The target, a bacterial protein containing a Cro/C1-type helix-turn-helix domain: MSKTHNNIGSDFEAFLEEEGILAECQTEAIKRVLAFQIEQAMKKQGLTKSAMAKKMSTSRSSLDRLLSPGKSVTLNTISQAASALGGRLEMNLILPESG

The starting design, an 80-residue minibinder: SSDREESAAHLRYLAGQVREEHPGPARALEEFADAVERFRPRAARRAVDEVAREAKKAGSPESFSVLMYGLLEVILRREQ

Here is the predicted structure of the unmutated complex.
């Protein structure tokens, strides 16, 4: 055992799993990270929300949902945002090895 | 709901675990627990920011803060 056993929240992930909400919490966390990245890229490129929605070929309300905490968002909308900013969405599903 | 009450109880448990070594994070966790339990969305959003800030100062990994924000959004969604 290391001194890290005193780290704040070391059993928090286990609690979320026991409550059956870990995957949902992780989904909201991923969405929050993506929204932050998109906002930072828009700021760096000088894009208003109106201009960004136009580049994405989507409604302003769809962009607002993408950037808002806790709102529903589709992979299509996220991919449109990545493309509009000159980037790409890359995702990997990490699975345990088959025994 | 039971998710909200159990989350608040666990947040207080975490606060107790770290109170002696990390009084700032402990206080922030207690405030977050209170806001969650009483379903005060604006207070909860402010409190989770404080938890994240205090946890970062105390050296907690970023994943802890990210999951705390995730928990908040799950609670807010299910209570609507």
């Amino acid at each position: 055992m290391s001194k890290t056993h005193n780290n704040i929240g070391s059993d928090f992930e286990a609690f979320l799993e026991e409550e059956g909400i870990l995957a949902e919490c992780q989904t909201e966390a991923i969405k929050r990270v993506l929204a932050f990245q998109i906002e930072q890229a828009m700021k760096k490129q000088g894009l208003t929300k109106s201009a960004m929605a136009k580049k994405m070929s989507t409604s302003r309300s769809s962009l607002d949902r993408l950037l808002s905490p806790g709102k529903s968002v589709t992979l299509n909308t996220i991919s449109q945002a990545a493309s509009a900013l000159g980037g790409r969405l890359e995702m990997n599903l990490i699975l345990p090895e088959s025994g | 709901s039971s998710d909200r009450e159990e989350s608040a109880a666990h947040l207080r448990y975490l606060a107790g675990q770290v109170r002696e070594e990390h009084p700032g994070p402990a206080r922030a966790l207690e405030e977050f627990a209170d806001a969650v339990e009483r379903f005060r969305p604006r207070a909860a959003r402010r409190a989770v920011d404080e938890v994240a800030r205090e946890a970062k100062k105390a050296g907690s990994p970023e994943s802890f803060s990210v999951l705390m924000y995730g928990l908040l959004e799950v609670i807010l969604r299910r209570e609507q």

The site was mostly helical. Binder helices 1 and 4 gathered around a hydrophobic patch formed by target Ile8, Phe12 and Phe15. Helix 4 also lay along target Cys25, Ala29 and Arg32, and its Arg77 and Arg78 formed salt bridges with an acidic patch at target Glu24 and Glu28.

All structures and binding outcomes here came from computation, not experiment. Each mutant was built on, and compared with, the best design so far, called the incumbent.

## Mutant 1: Leu67→Asn

Binder Leu67, in helix 4, rested against target Phe12, Cys25 and Gln26. After Leu67→Asn, predicted affinity was on a par with the incumbent's, and leucine stayed.

Asn67 touched target Phe12 and Leu16, while binder Tyr13 gained a hydrogen bond to target Asp11. Asparagine resembles leucine in size and branching, which may have made its polarity tolerable.

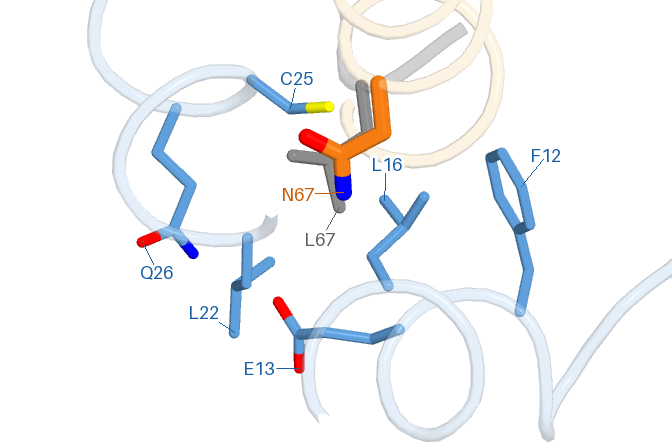
Leu67→Asn, with the old side chain gray, the new one orange, and target residues including Phe12, Leu16 and Cys25 blue. These views use one predicted model apiece and draw its polar contacts as dashes; the description keeps to bonds found in a majority of the models.

## Mutant 2: Leu67→Phe

Leu67→Phe put an aromatic ring in the same spot beside target Phe12, Cys25 and Gln26. Modeling suggested much looser binding than the incumbent's, and the substitution was dropped.

No reliable pose emerged. The ring was probably too bulky for the space between the target helices.

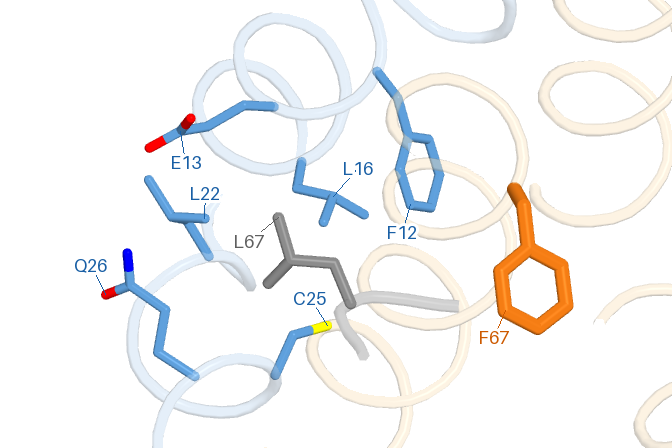
Leu67→Phe laid onto the earlier design's pose, near target Phe12, Cys25 and Gln26.

## Mutant 3: His10→Phe

His10→Phe replaced a helix 1 residue that leaned on target Phe12 and Phe15. Against the incumbent, it was predicted to lose on binding, so histidine remained.

The mutant could not be placed with confidence. An aromatic ring alone was apparently not enough; histidine's smaller size or polar nitrogens may have mattered.

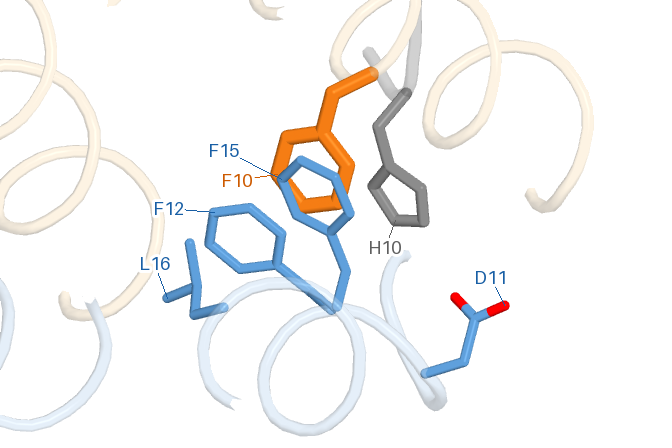
His10→Phe laid onto the earlier design's pose, beside target Phe12 and Phe15.

## Mutant 4: Ser60→Val

Binder Ser60, in a loop, only grazed target Ile8. Checked in silico, Ser60→Val looked like a large upgrade, and this mutant became the incumbent.

Val60 settled against target His5. Its nonpolar branches probably gave the histidine ring a packing surface that serine had not offered.

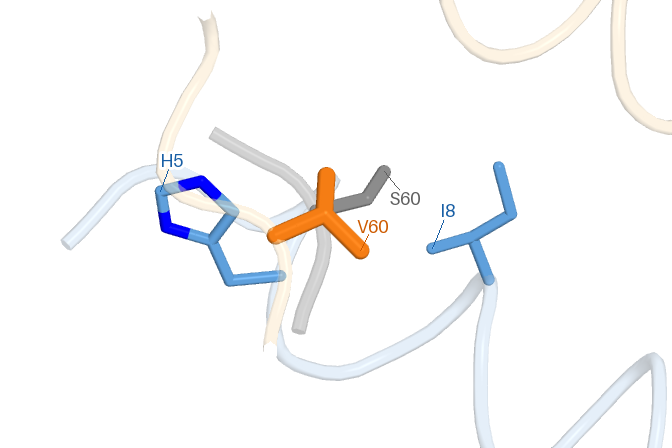
Ser60→Val with target His5 and Ile8.

## Mutant 5: Met68→Val

Met68→Val shortened a helix 4 side chain that touched target Phe12. Predicted affinity stood level with that of the incumbent, which was retained.

Val68 still reached Phe12, although binder Val74 lost contact with target Ile21. A smaller hydrophobic group seemed sufficient here.

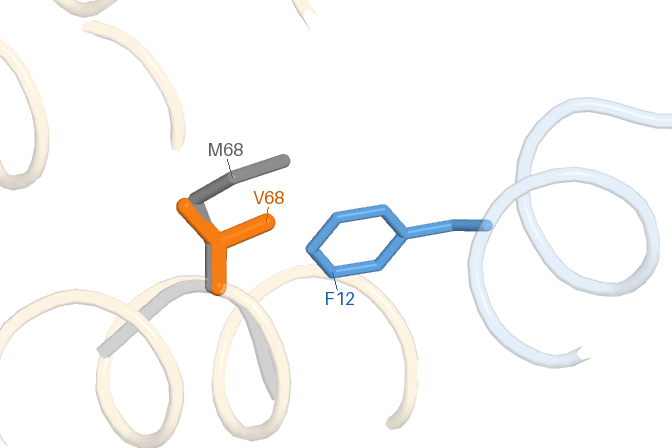
Met68→Val beside target Phe12.

## Mutant 6: Gly70→Leu

Binder Gly70, in helix 4, made only glancing contact with target Cys25, Glu28 and Ala29. After Gly70→Leu, the binder showed a large predicted loss in affinity relative to the incumbent, and glycine was kept.

There was no dependable pose to inspect. Glycine lets helices approach closely, and leucine may have wedged these two apart.

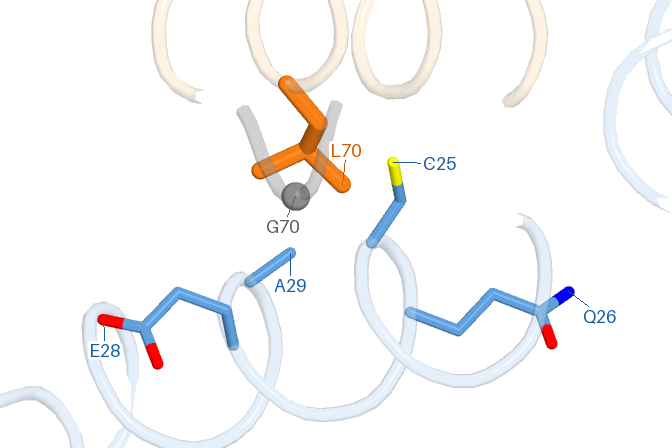
Gly70→Leu with target Cys25, Gln26, Glu28 and Ala29.

## Mutant 7: Phe64→Tyr

Phe64→Tyr added a hydroxyl to a helix 4 ring nestled against target Ile8 and Phe12. The modeled complex suggested looser binding than the incumbent's, so phenylalanine stayed.

Tyr64 hydrogen-bonded to the backbone of target His5 and touched His5, Ile8 and Gly9, but no longer Phe12. The new bond apparently did not repay the lost aromatic packing.

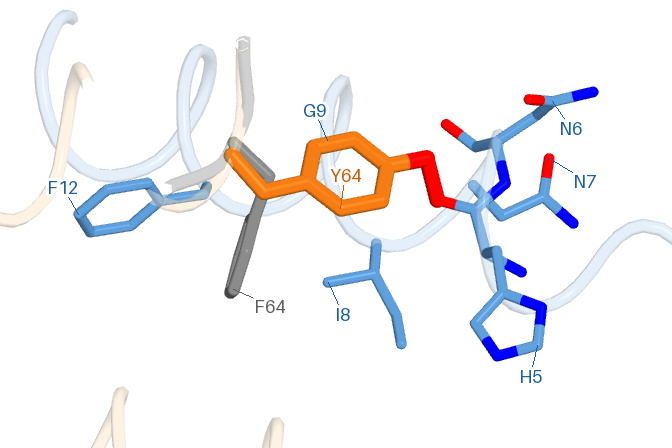
Phe64→Tyr among target His5, Ile8, Gly9 and Phe12.

## Mutant 8: His10→Ala

His10→Ala removed the binder ring that met target Phe12 and Phe15. In the predictions it lost heavily to the incumbent and was set aside.

No convincing pose was found. A lone methyl group probably could not span the two target rings. Since phenylalanine had also fared poorly, the position seemed to favor histidine's particular shape and polarity.

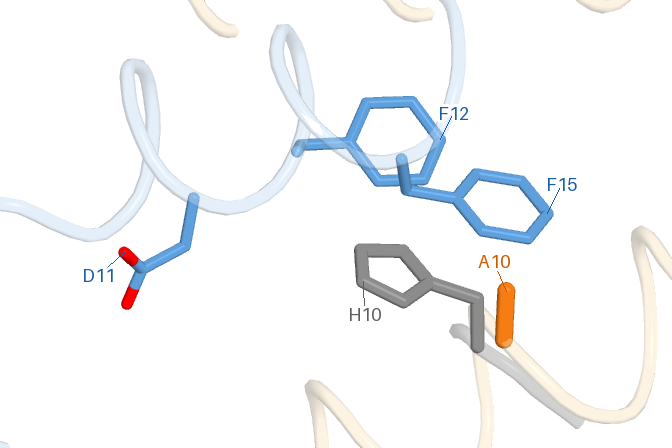
His10→Ala with target Asp11, Phe12 and Phe15.

## Mutant 9: Tyr69→Lys

Binder Tyr69, in helix 4, lay against target Arg32 and hydrogen-bonded to it. In silico, Tyr69→Lys looked like a downgrade, leaving the incumbent in place.

Lys69 still touched Arg32, but brought a positive charge close to it. Binder Arg45 also came near that arginine, and binder Glu73 and Val74 lost contact with target Pro69 and Ile21, respectively. Repulsion likely outweighed a new salt bridge from binder Glu73 to Arg32 and new packing of binder Leu71 against target Leu16.

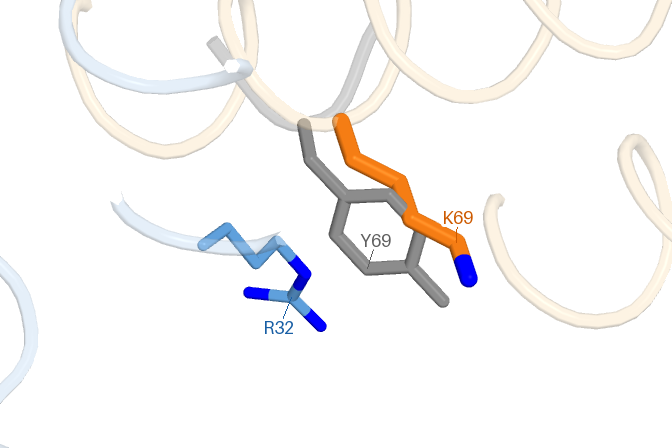
Tyr69→Lys beside target Arg32.

## Mutant 10: Val66→Leu

Val66→Leu lengthened a helix 4 side chain in contact with target Ala29 and Val33. Computed affinity stood above the incumbent's, and this mutant, carrying Val60 and Leu66, took over.

Leu66 kept both contacts and also reached target Arg32. Binder Tyr69 lost its hydrogen bond to that arginine, while binder Arg77 no longer sat near the like charge of target Lys31. Broader packing probably explained the gain, perhaps helped by reduced repulsion.

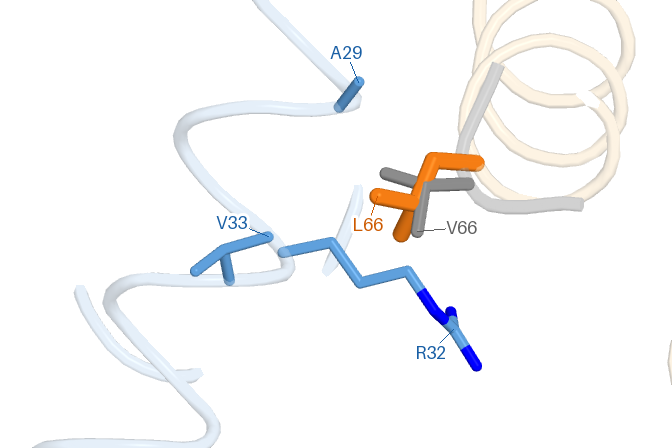
Val66→Leu with target Ala29, Arg32 and Val33.

## Mutant 11: Met68→Val

Met68→Val was tried on the new incumbent, where binder Met68 still touched target Phe12. The mutant showed parity in predicted affinity and was not carried forward.

Val68 preserved that contact, and binder Tyr69 regained its hydrogen bond to target Arg32. Ties in both backgrounds suggested that methionine's extra length contributed little.

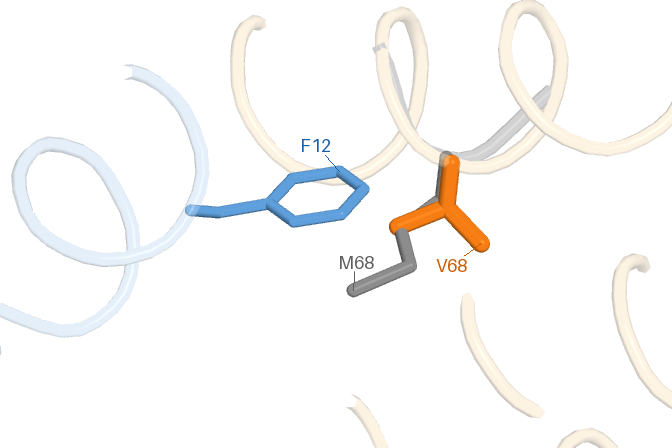
Met68→Val next to target Phe12.

## Mutant 12: Phe64→Arg

Phe64→Arg exchanged the binder ring on target Ile8 and Phe12 for a long, charged chain. Modeling suggested that this greatly loosened binding, and the incumbent held.

The binder's placement became uncertain. Burying a charge is costly, and this hydrophobic patch probably offered nothing to compensate.

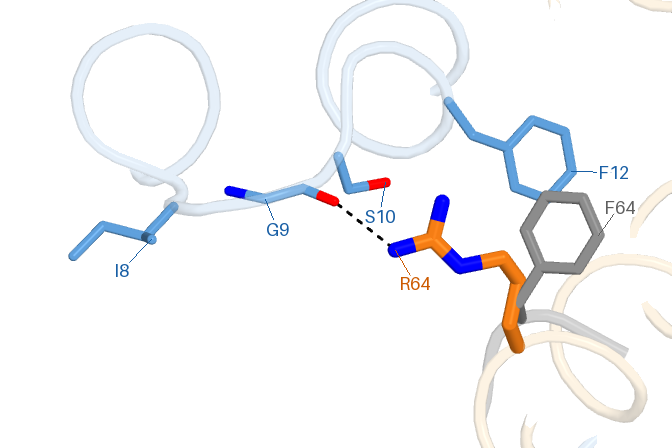
Phe64→Arg with target Ile8, Gly9, Ser10 and Phe12.

## Mutant 13: Phe64→Tyr

Phe64→Tyr, now alongside Leu66, again altered the ring touching target Ile8 and Phe12. Against the incumbent it was a predicted loss on binding, and it was discarded.

Tyr64 contacted only target Gly9, while binder Val18 and Val60 parted from target Thr4 and His5, respectively. In both backgrounds, accommodating the hydroxyl seemed to draw the ring off Phe12.

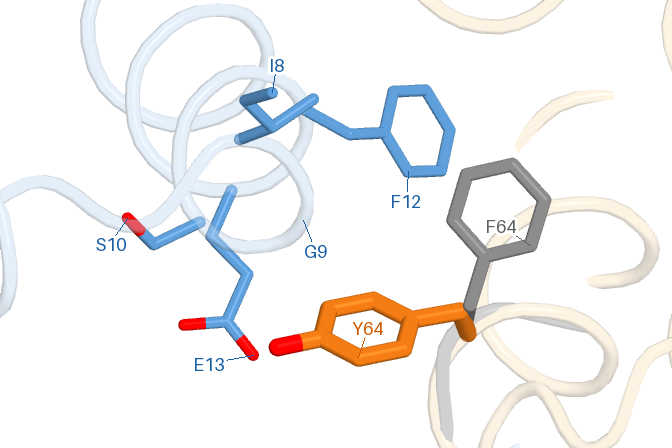
Phe64→Tyr near target Ile8, Gly9 and Phe12.

## Mutant 14: Leu67→Ser

In this incumbent, binder Leu67 touched target Phe12, Glu13, Leu16, Cys25 and Gln26. Checked computationally, Leu67→Ser looked like a downgrade, so leucine remained.

Ser67 reached only Phe12. Binder Val18 lost target Thr4, though binder Tyr69 recovered its hydrogen bond to target Arg32. Given the earlier tie with asparagine, serine's shortness was a likelier cause than its polarity.

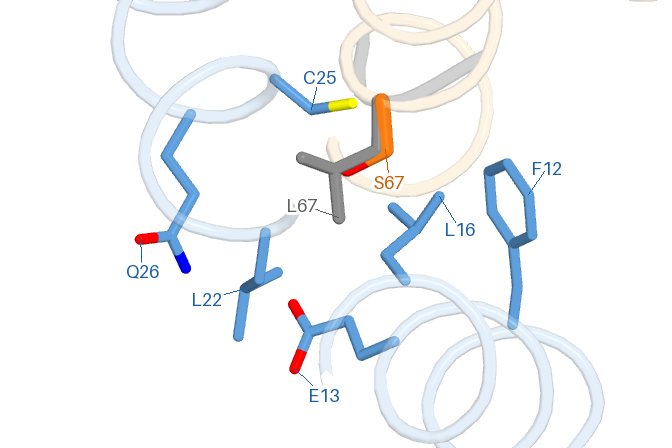
Leu67→Ser among target Phe12, Glu13, Leu16, Cys25 and Gln26.

## Mutant 15: Leu67→Ile

Leu67→Ile moved a branch in the side chain bridging target Phe12, Glu13, Leu16, Cys25 and Gln26. Predicted affinity stood below that of the incumbent, which stayed.

Ile67 kept all those contacts except Glu13. Binder Leu11 and Leu71 gained target Phe12 and Cys25, respectively, but binder Phe64 lost Phe12 and binder Val18 lost target Thr4. Branching nearer the backbone than in leucine or asparagine may have disturbed the surrounding packing.

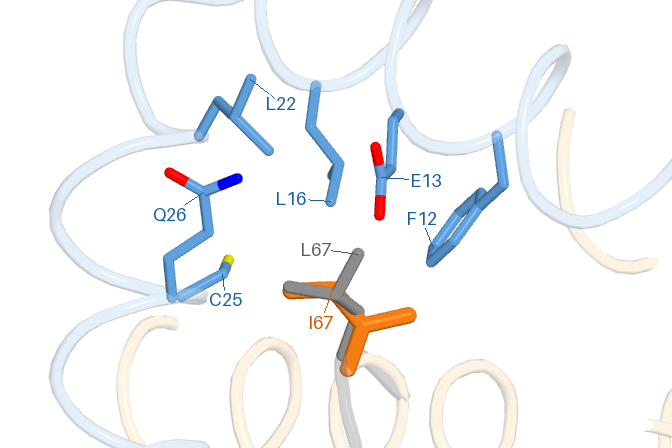
Leu67→Ile with target Phe12, Leu16, Cys25 and Gln26.

## Mutant 16: Val60→Leu

Val60→Leu enlarged the binder loop residue resting on target His5. Afterward, computed affinity roughly matched the incumbent's, and valine was kept.

Leu60 also lay against His5. Either aliphatic side chain apparently covered the ring adequately.

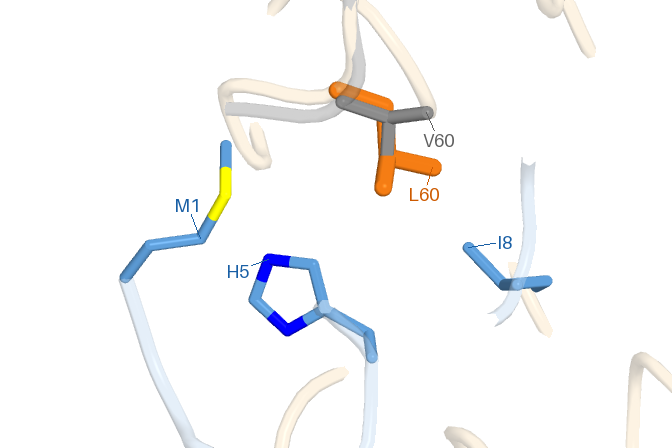
Val60→Leu with target Met1, His5 and Ile8.

## Mutant 17: His22→Asn

Binder His22 sat in a loop and had no lasting contact with the target. The modeled complex suggested that His22→Asn left binding about unchanged, so the incumbent remained.

Asn22 found no stable partner either, which probably explained the tie. Binder Val18 lost contact with target Thr4 at no evident cost.

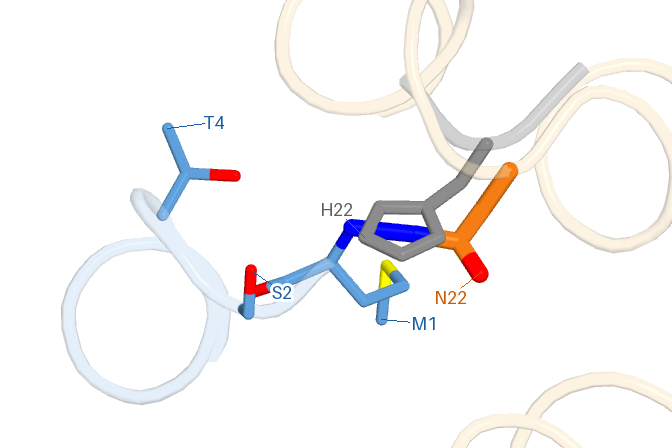
His22→Asn with target Met1, Ser2 and Thr4.

## Mutant 18: Val60→Gly

Val60→Gly removed the binder side chain that touched target His5. It was predicted to lose to the incumbent on binding, and valine stayed.

Gly60 made no persistent contact, the pose shifted, and binder Val18 left target Thr4. Lost packing, perhaps with a more flexible loop, was the likely cause.

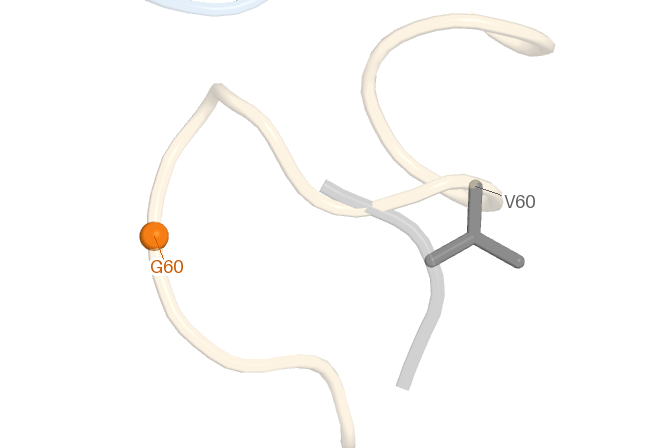
Val60→Gly, with the old binder laid onto the new pose and no target residue close enough to draw.

## The final design

The best design overall carried Ser60→Val and Val66→Leu. It had a confidently modeled interface and was predicted to bind far better than the start.

Its sequence: SSDREESAAHLRYLAGQVREEHPGPARALEEFADAVERFRPRAARRAVDEVAREAKKAGVPESFSLLMYGLLEVILRREQ

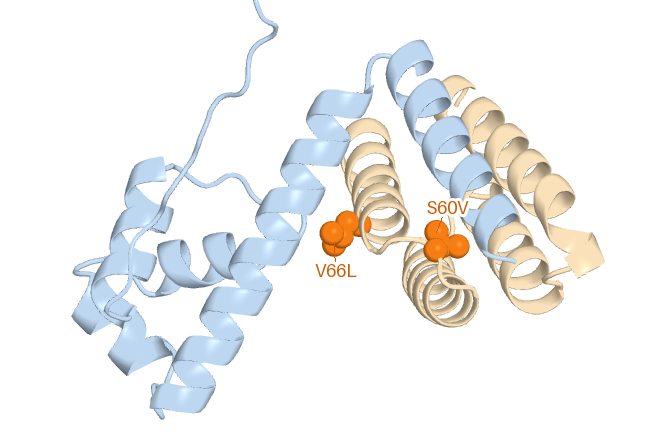
The whole final complex, with the target pale blue, the binder pale orange, and the substituted Val60 and Leu66 side chains as orange spheres.

The predictions favored close packing around target Ile8, Phe12 and Phe15. On the binder, that meant histidine at position 10, phenylalanine at 64, and a leucine-like size and shape at 67, where asparagine tied in the starting background. Position 68 accepted methionine or valine. Beyond this core, they favored valine or leucine at 60 against target His5, and leucine at 66 against target Ala29, Arg32 and Val33. The salt bridges from binder Arg77 and Arg78 persisted, though no mutant tested them.

The predictions argued against bulk at binder Gly70, a hydroxyl or positive charge at 64, and lysine in place of Tyr69 beside target Arg32. They also disfavored alanine or phenylalanine at 10, serine or glycine at 60, and a side chain at 67 that was much shorter than leucine, aromatic, or branched next to the backbone.